Engineer: The target is a glutaredoxin domain-containing protein from Halobacillus, with this sequence: MNVLYTIDGCHMCAEARKSLLDRHIPFKEVNLFRTPGAQKQLKERFGEVYVPVVLTSAASIKGKEIFTHSFHSITNK

The starting binder is a nanobody of 124 residues: QVQLQESGGGLVQAGGSLRLSCATSTHTLSRHNIAWFRQAPGKEREFVAVLGHSGGRTDYANSVKNRFTISRDNAKNTVYLQMNSLKPEDTAVYYCAAFRLKDVDGVGLLKINWGQGTQVTVSS

The two are predicted to dock like this:
């Protein structure tokens, strides 16, 4: 399961979401402003809170890497 | 290091209006994203509204949409939250929050600078 972490008012987050949607990559979105405790959980796990970030079962994919990472998309072998 | 000061809170009857202000003398707010959060007794702090700086988006919590408006006056270095059609459930301490998301390779570090809060009490 891919989870995209975002906040409101973040244009980089909006671009990451659009990229995942356009590439038909399934994901769940967690908005840190609207999900109580989510910021604290990320800070405890990673030391800092970055947006946008995609957490996969295996990795943390941040920023511009989101646009090139395969995420096992339908069209990628 | 951004030192934020909220003002404009108070007691108001249901259906009334208030305008909250968020200002600082230490930094230029036009380069910051500004958000309002609120915290009622016994509850977690919740998102109310956000105003992005250049290229950023304005957005609202569903519970306040169409009643609250966030805006900024860069000449006065102040951000406002206009609260209309107030309800008793809007009673809370309202906090101004400032953050910058410097884009480094498409990612930003989220560090929020909080104000001290201003009490809003809406009587029925």
């Amino acid at each position: 399961m891919n989870v995209l972490y975002t906040i409101d008012g973040c244009h980089m987050c909006a671009e990451a979401r659009k990229s995942l949607l356009d590439r038909h990559i399934p994901f769940k979105e967690v908005n840190l402003f609207r999900t109580p405790g989510a910021q604290k959980q990320l800070k405890e796990r990673f030391g800092e809170v970055y947006v946008p970030v995609v957490l996969t079962s295996a990795a943390s994919i941040k920023g511009k890497e989101i646009f090139t990472h395969s995420f096992h998309s339908i069209t990628n072998k | 290091q951004v030192q934020l000061q909220e003002s404009g809170g108070g007691l108001v009857q249901a259906g009334g209006s208030l305008r909250l202000s968020c200002a600082t003398s230490t930094h230029t707010l036009s380069r910051h994203n500004i958000a309002w959060f609120r915290q009622a007794p016994g509850k977690e702090r919740e998102f109310v509204a956000v105003l992005g700086h250049s290229g950023g988006r304005t957005d609202y919590a569903n519970s306040v949409k169409n009643r609250f408006t966030i805006s900024r006056d860069n000449a006065k270095n102040t951000v406002y939250l206009q609260m209309n059609s107030l309800k008793p459930e809007d009673t809370a301490v309202y906090y101004c929050a400032a953050f910058r998301l410097k884009d480094v390779d498409g990612v930003g570090l989220l560090k929020i600078n909080w104000g001290q809060g201003t009490q809003v009490t809406v009587s029925s």

Where do they meet?

Analyst: The site includes the target's Ile7 to Met12 stretch, the region around Phe33, the Glu48 to Val51 loop, and Lys62 to Lys64. The binder's CDR3 loop makes most of the contacts, including backbone hydrogen bonds to target Val49, Val51 and Lys64, while its framework residues Phe37 and Phe47 rest against target Phe33. Numbering is sequential along each chain and follows no antibody scheme. All structures and binding outcomes here are computed predictions, not measurements.

Engineer: Each step alters the best binder so far, the parent sequence. At the start, its Asp103 lies against target Met12, and its Gly108 shares a backbone hydrogen bond with target Val51. True or false: Asp103Leu with Gly108Ser would boost affinity.

Analyst: False; predicted affinity goes down. Ser108 keeps the bond, but Leu103 only grazes target Met12. Binder Leu101 also leaves Met12, and binder Asp105 loses its packing and backbone bond with target Lys64. Either replacement could be responsible.

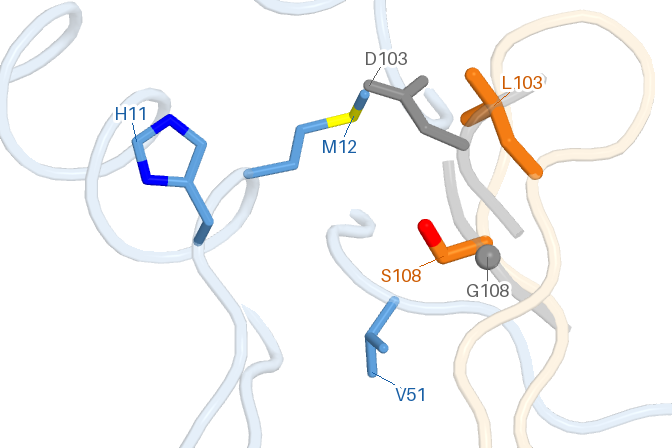
Gly108Ser and Asp103Leu beside target His11, Met12 and Val51, with old side chains gray, new ones orange and target residues blue. The close-ups each come from a single predicted structure, whose polar contacts are dashed; the text counts only contacts that most of the models share.

Engineer: Binder Gly56, in CDR2, has no stable contact with the target. How would Gly56Ile change engagement?

Analyst: It weakens predicted engagement. The isoleucine reaches target Gly9 and Cys10, but binder Val107 comes off target Val51. The added bulk may shift how the binder sits.

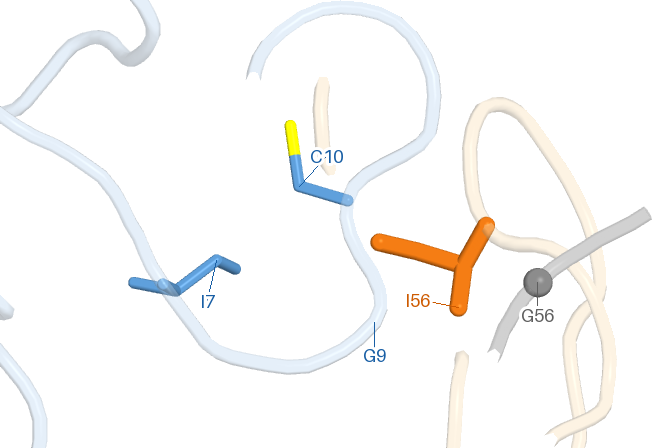
Gly56Ile with target Ile7, Gly9 and Cys10.

Engineer: Binder Asp59 sits near another negative charge, target Asp8. Should Asp59Arg go into the affinity-maturation round?

Analyst: No; it seems to undermine modelled binding. The arginine merely brushes target Gly9. Binder Val107 trades target Val51 for Lys62, and binder Leu101 and Asp103 lose target Met12. Reversing the charge yields no salt bridge, so there may be little to offset those losses.

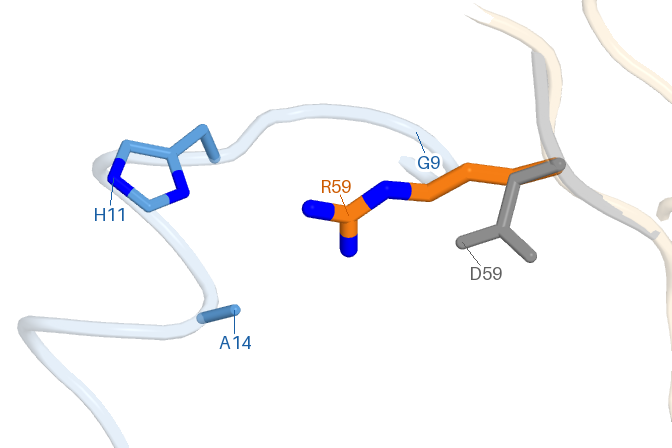
Asp59Arg with target Gly9, His11 and Ala14, the old binder laid onto the new pose.

Engineer: Binder Leu109 rests against target Glu48 and Tyr50. Will the target be bound less tightly after Leu109Tyr?

Analyst: Yes, less tightly in the prediction. Tyrosine keeps both partners, but binder Leu101 loses target Met12 and Val51, and binder Val107 moves from target Val51 to Lys62. Accommodating the rigid ring may disturb the rest of CDR3.

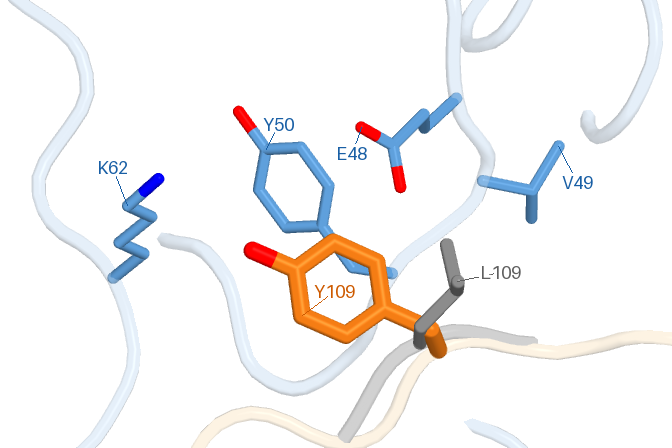
Leu109Tyr with target Glu48, Val49, Tyr50 and Lys62.

Engineer: Binder Leu101 touches target Ile7, Cys10, Met12 and Val51. Binder Asp105 meets target Lys64 through packing, a salt bridge and a backbone hydrogen bond. True or false: Leu101Met with Asp105Gln would boost affinity.

Analyst: False; computed affinity falls. Met101 retains only target Ile7, and the neutral Gln105 only the backbone bond. Lost hydrophobic packing and lost charge pairing are both plausible causes, which this step cannot separate.

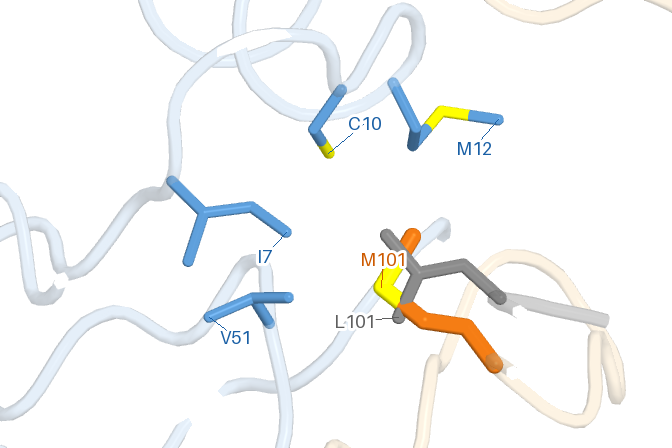
Leu101Met with target Ile7, Cys10, Met12 and Val51.

Engineer: Starting again from that leucine and its contacts, how would Leu101Phe alone change engagement?

Analyst: Engagement is predicted to weaken. The ring touches target Ile7 and Val51 but misses Cys10 and Met12, and binder Asp105 loses its backbone bond to target Lys64. Both side chains are hydrophobic, so leucine's shape probably fits better here.

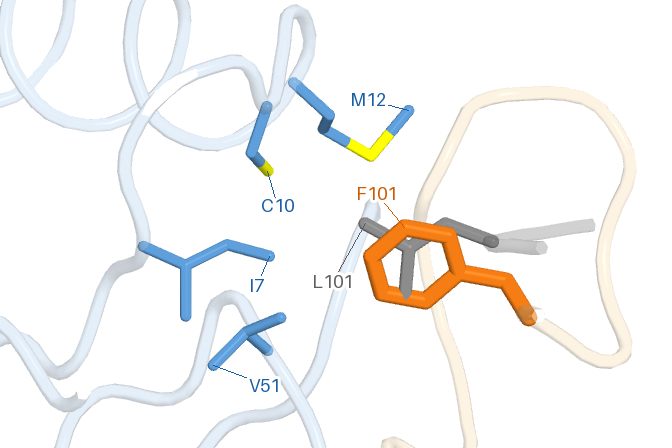
Leu101Phe with target Ile7, Cys10, Met12 and Val51.

Engineer: Binder Phe99 contacts target Ile7 and Phe33, while binder Leu109 contacts target Glu48 and Tyr50. Should Phe99Ile with Leu109Gly go into the maturation round?

Analyst: No; the pair is expected to undermine binding. Ile99 keeps only target Phe33, and Gly109 exchanges side-chain packing for a hydrogen bond from its backbone to target Glu48. Both residues shrink, which may leave too little surface covered, though neither is tested alone.

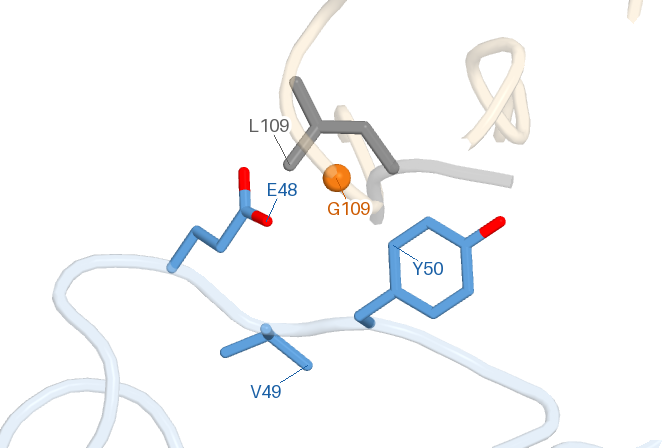
Leu109Gly with target Glu48, Val49 and Tyr50.

Engineer: Binder Leu110 nestles against target Ile7 and Val49, with a backbone hydrogen bond to the latter. Will the target be bound less tightly after Leu110Arg?

Analyst: Yes, predicted binding is looser. Arginine finds no lasting contact, and binder Leu101 loses most of its partners, although binder Arg57 now reaches target Gly9 and His11. A charge is probably unwelcome on the largely hydrophobic patch that leucine occupies.

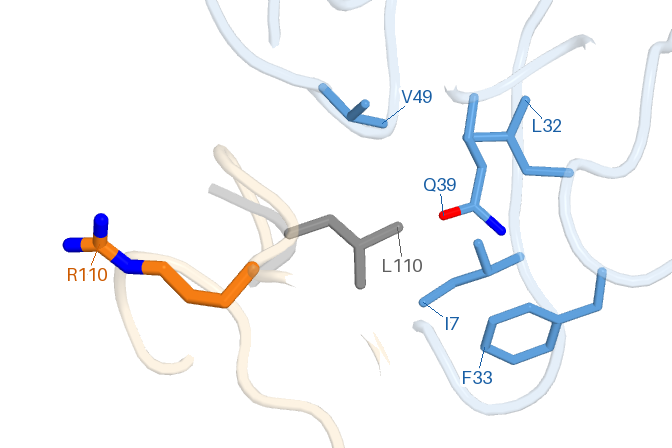
Leu110Arg with target Ile7, Leu32, Phe33, Gln39 and Val49.

Engineer: The parent sequence is still the starting one. Its Val107 touches target Tyr50 and Val51, and its Gly108 has the backbone bond to Val51. True or false: Val107Ala with Gly108Leu would boost affinity.

Analyst: True, predicted affinity goes up, and this becomes the parent sequence. Leu108 keeps the bond and covers target Met12 and Val51, taking over from binder Leu101 and Asp103. Ala107 touches target Tyr50 and Lys62. Binder Val104 also gains target Tyr50, and binder Gly106 forms a backbone bond with target Lys64. Moving the bulk along by one position may seat the loop better, but the credit belongs to the pair.

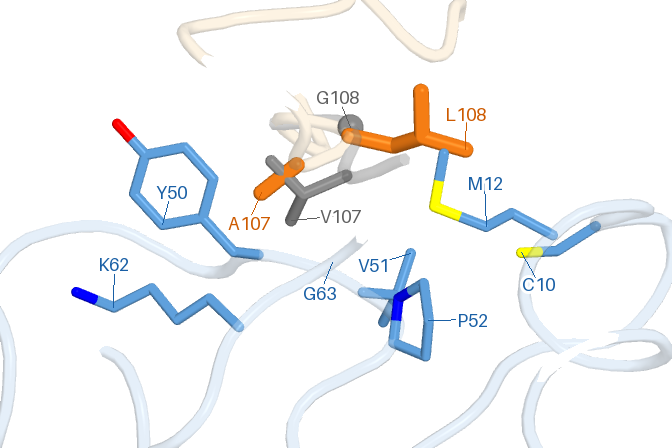
Val107Ala and Gly108Leu with target Cys10, Met12, Tyr50, Val51, Pro52, Lys62 and Gly63.

Engineer: Binder Arg31, in CDR1, has no consistent target partner. How would Arg31Asn change engagement?

Analyst: It leaves modelled engagement about the same and is not kept. Asparagine has no partner either, which probably explains the indifference.

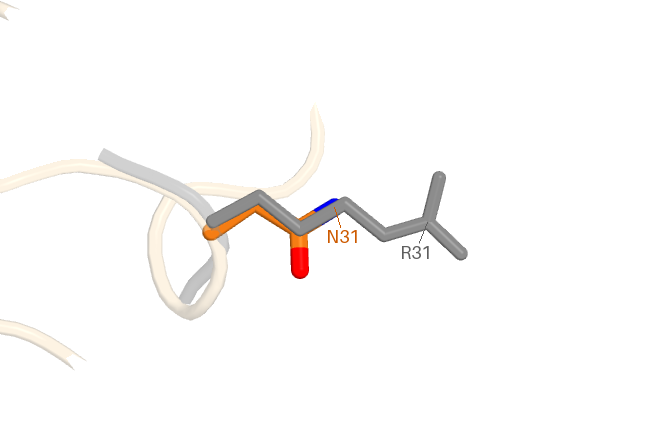
Arg31Asn, with no target residue close enough to draw.

Engineer: Binder Phe99 still lies against target Ile7 and Phe33. Should Phe99Tyr go into the maturation round?

Analyst: Yes; it is predicted to boost binding and joins the parent sequence. The ring keeps both contacts, and the residue now hydrogen-bonds to the backbone of target Asp8. Binder Leu101 also regains target Val51. The added hydroxyl likely supplies a polar anchor at no cost in packing.

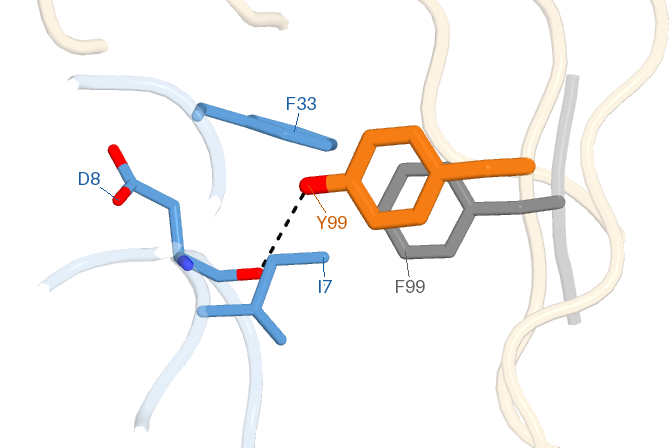
Phe99Tyr with target Ile7, Asp8 and Phe33.

Engineer: Binder Asn33 only skims target Asp8 and Gly9. Will the target be bound less tightly after Asn33Lys?

Analyst: No, about equally tightly by prediction, so asparagine stays. Lysine leans on target Gly9 but forms no salt bridge with Asp8, and that contact apparently adds little.

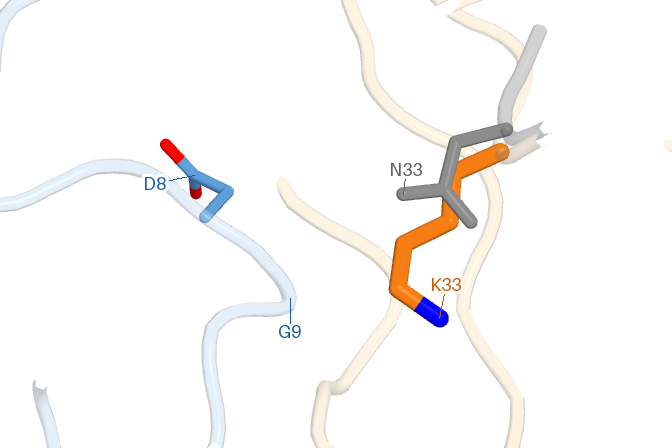
Asn33Lys with target Asp8 and Gly9.

Engineer: In the current parent sequence, Leu110 holds target Val49 through packing and a backbone hydrogen bond. True or false: Leu110Tyr would boost affinity.

Analyst: True, computed affinity rises, and the replacement is carried forward. The backbone bond goes, but tyrosine spans target Ile7, Phe33, Gln39, Val49 and Val51 and hydrogen-bonds to Gln39. Binder Asn33 and Glu44 gain bonds to the backbones of target Gly9 and Gly37, respectively, while binder Leu101 gives up target Ile7 and Val51. A large ring with a polar tip seems to suit this hydrophobic patch and its polar edge.

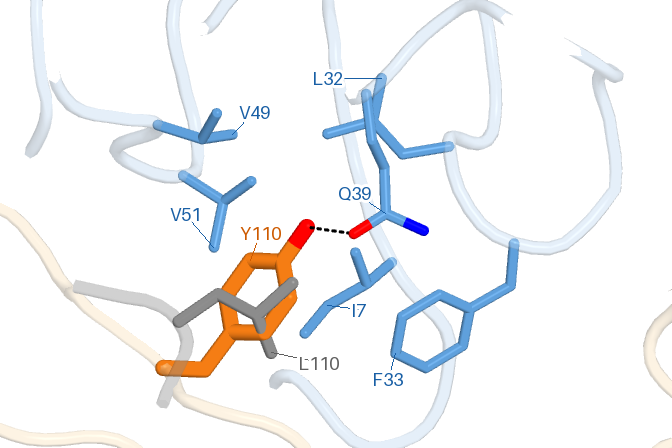
Leu110Tyr with target Ile7, Leu32, Phe33, Gln39, Val49 and Val51.

Engineer: Binder Ala107 sits against target Tyr50 and Lys62. How would Ala107Met change engagement?

Analyst: It weakens predicted engagement. Methionine has the same partners, while binder Val104 loses target Tyr50. The longer side chain may crowd out that neighbor.

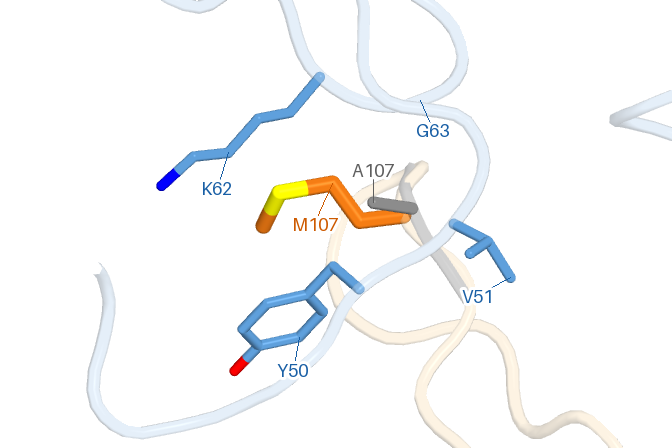
Ala107Met with target Tyr50, Val51, Lys62 and Gly63.

Engineer: Binder Arg100 makes no sustained target contact, while Tyr110 has its broad packing and its bond to target Gln39. Should Arg100Leu with Tyr110Leu go into the maturation round?

Analyst: No; together they undermine computed binding. Leu100 also lacks a partner. Leu110 touches target Ile7 and Val49 and restores the backbone bond, but loses target Phe33, Gln39 and Val51. Given the earlier step at 110 alone, removing tyrosine is the likely cause, though an effect at 100 remains possible.

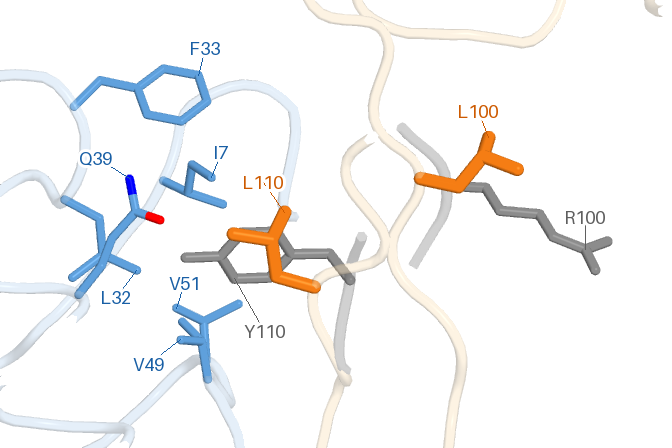
Tyr110Leu and Arg100Leu with target Ile7, Leu32, Phe33, Gln39, Val49 and Val51.

Engineer: Binder His32 has no regular contact with the target. Will the target be bound less tightly after His32Tyr?

Analyst: Yes, less tightly as modelled. Tyrosine makes no regular contact either, yet binder Glu44 loses its bond to target Gly37, and binder Phe47 leaves target Asp8. Contacts at the replaced position do not explain this.

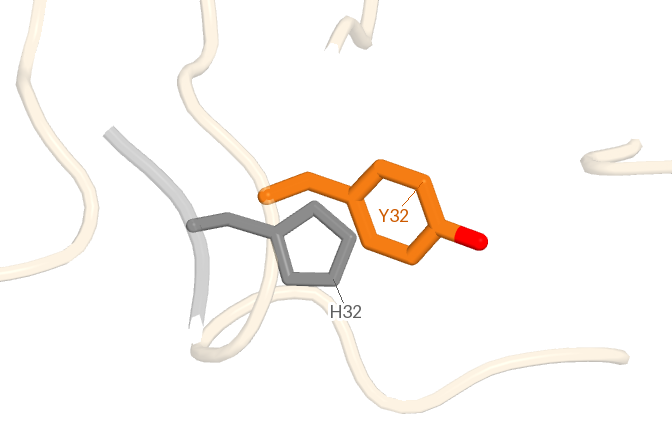
His32Tyr, with no target residue near enough to show.

Engineer: Binder Leu109 remains against target Glu48 and Tyr50. True or false: Leu109Arg would boost affinity.

Analyst: False; predicted affinity stays roughly level, and leucine is retained. Arginine keeps target Tyr50 and forms a salt bridge with Glu48. The cost of pulling water away from both charges may cancel the benefit of pairing them.

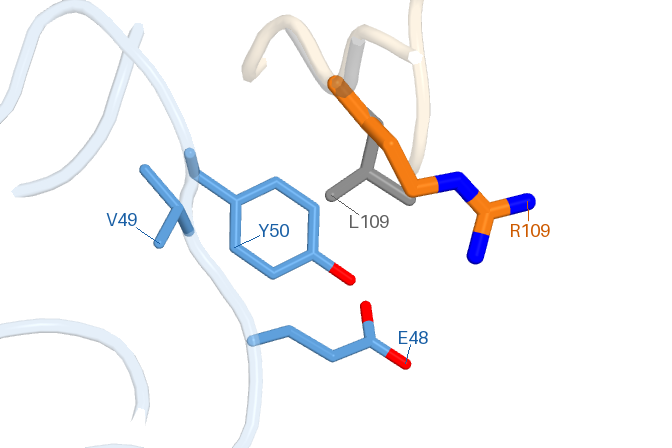
Leu109Arg with target Glu48, Val49 and Tyr50.

Engineer: Binder Ser54, in CDR2, has no settled target contact. How would Ser54Glu change engagement?

Analyst: Expected engagement is essentially unchanged, so serine stays. Glutamate finds no partner either, and its charge presumably remains in solvent.

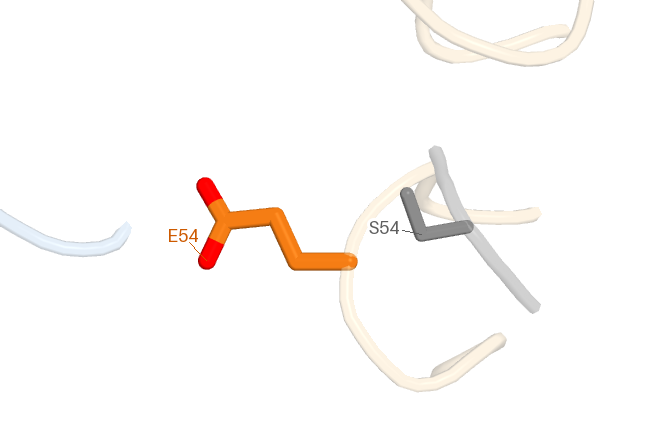
Ser54Glu, the old binder laid onto the new pose, with no target residue close enough to draw.

Engineer: Binder Asn33 now hydrogen-bonds to the backbone of target Gly9, while binder Asp103 no longer has a stable contact. Should Asn33Val with Asp103Gln go into the maturation round?

Analyst: No; predicted binding is far weaker. Val33 meets target Phe33 but loses the bond, and Gln103 only grazes target Lys64. Binder Glu44, Phe47 and Ala107 lose target Gly37, Asp8 and Lys62, respectively. Valine's side chain cannot hydrogen-bond, which may unsettle the interface, but neither replacement is isolated.

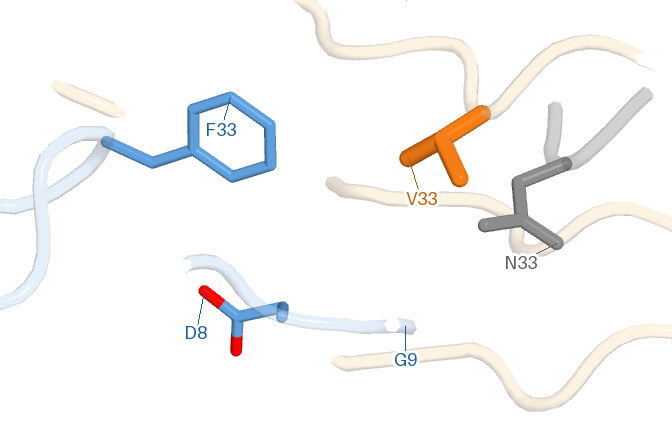
Asn33Val with target Asp8, Gly9 and Phe33.

Engineer: Which design is best overall?

Analyst: The one carrying Phe99Tyr, Val107Ala, Gly108Leu and Leu110Tyr. It is predicted to bind far better than the start, with a confidently modelled interface. Its sequence is: QVQLQESGGGLVQAGGSLRLSCATSTHTLSRHNIAWFRQAPGKEREFVAVLGHSGGRTDYANSVKNRFTISRDNAKNTVYLQMNSLKPEDTAVYYCAAYRLKDVDGALLYKINWGQGTQVTVSS

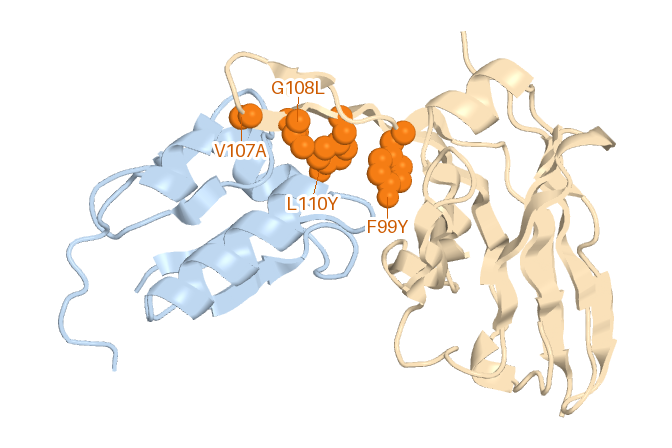
The whole final complex, with the target pale blue, the binder pale orange and side chains that differ from the start as orange spheres.

Engineer: What does this target want from a binder?

Analyst: The predictions favor a CDR3 that combines hydrophobic packing with well-placed hydrogen bonds. Tyrosines at binder positions 99 and 110 both cover target Ile7 and Phe33, while bonding to the target's Asp8 backbone and Gln39, respectively. A small residue at binder 107, paired with leucine at 108, suits the target surface around Met12, Tyr50 and Val51. Leucine is preferred to phenylalanine at binder 101, and either leucine or arginine serves at 109. Around this core, binder Phe37 and Phe47 lie against target Phe33, and binder Asn33 and Glu44 provide polar links to the target's backbone.

On the binder, the predictions disfavor arginine at 110 or 59, isoleucine at 56, methionine at 107, tyrosine at 109 or 32, and especially Asn33Val combined with Asp103Gln. Changing the charge at 31 or 54 makes little difference. Overall, they favor side chains that extend coverage of the target's hydrophobic surface and meet the polar groups at its edge.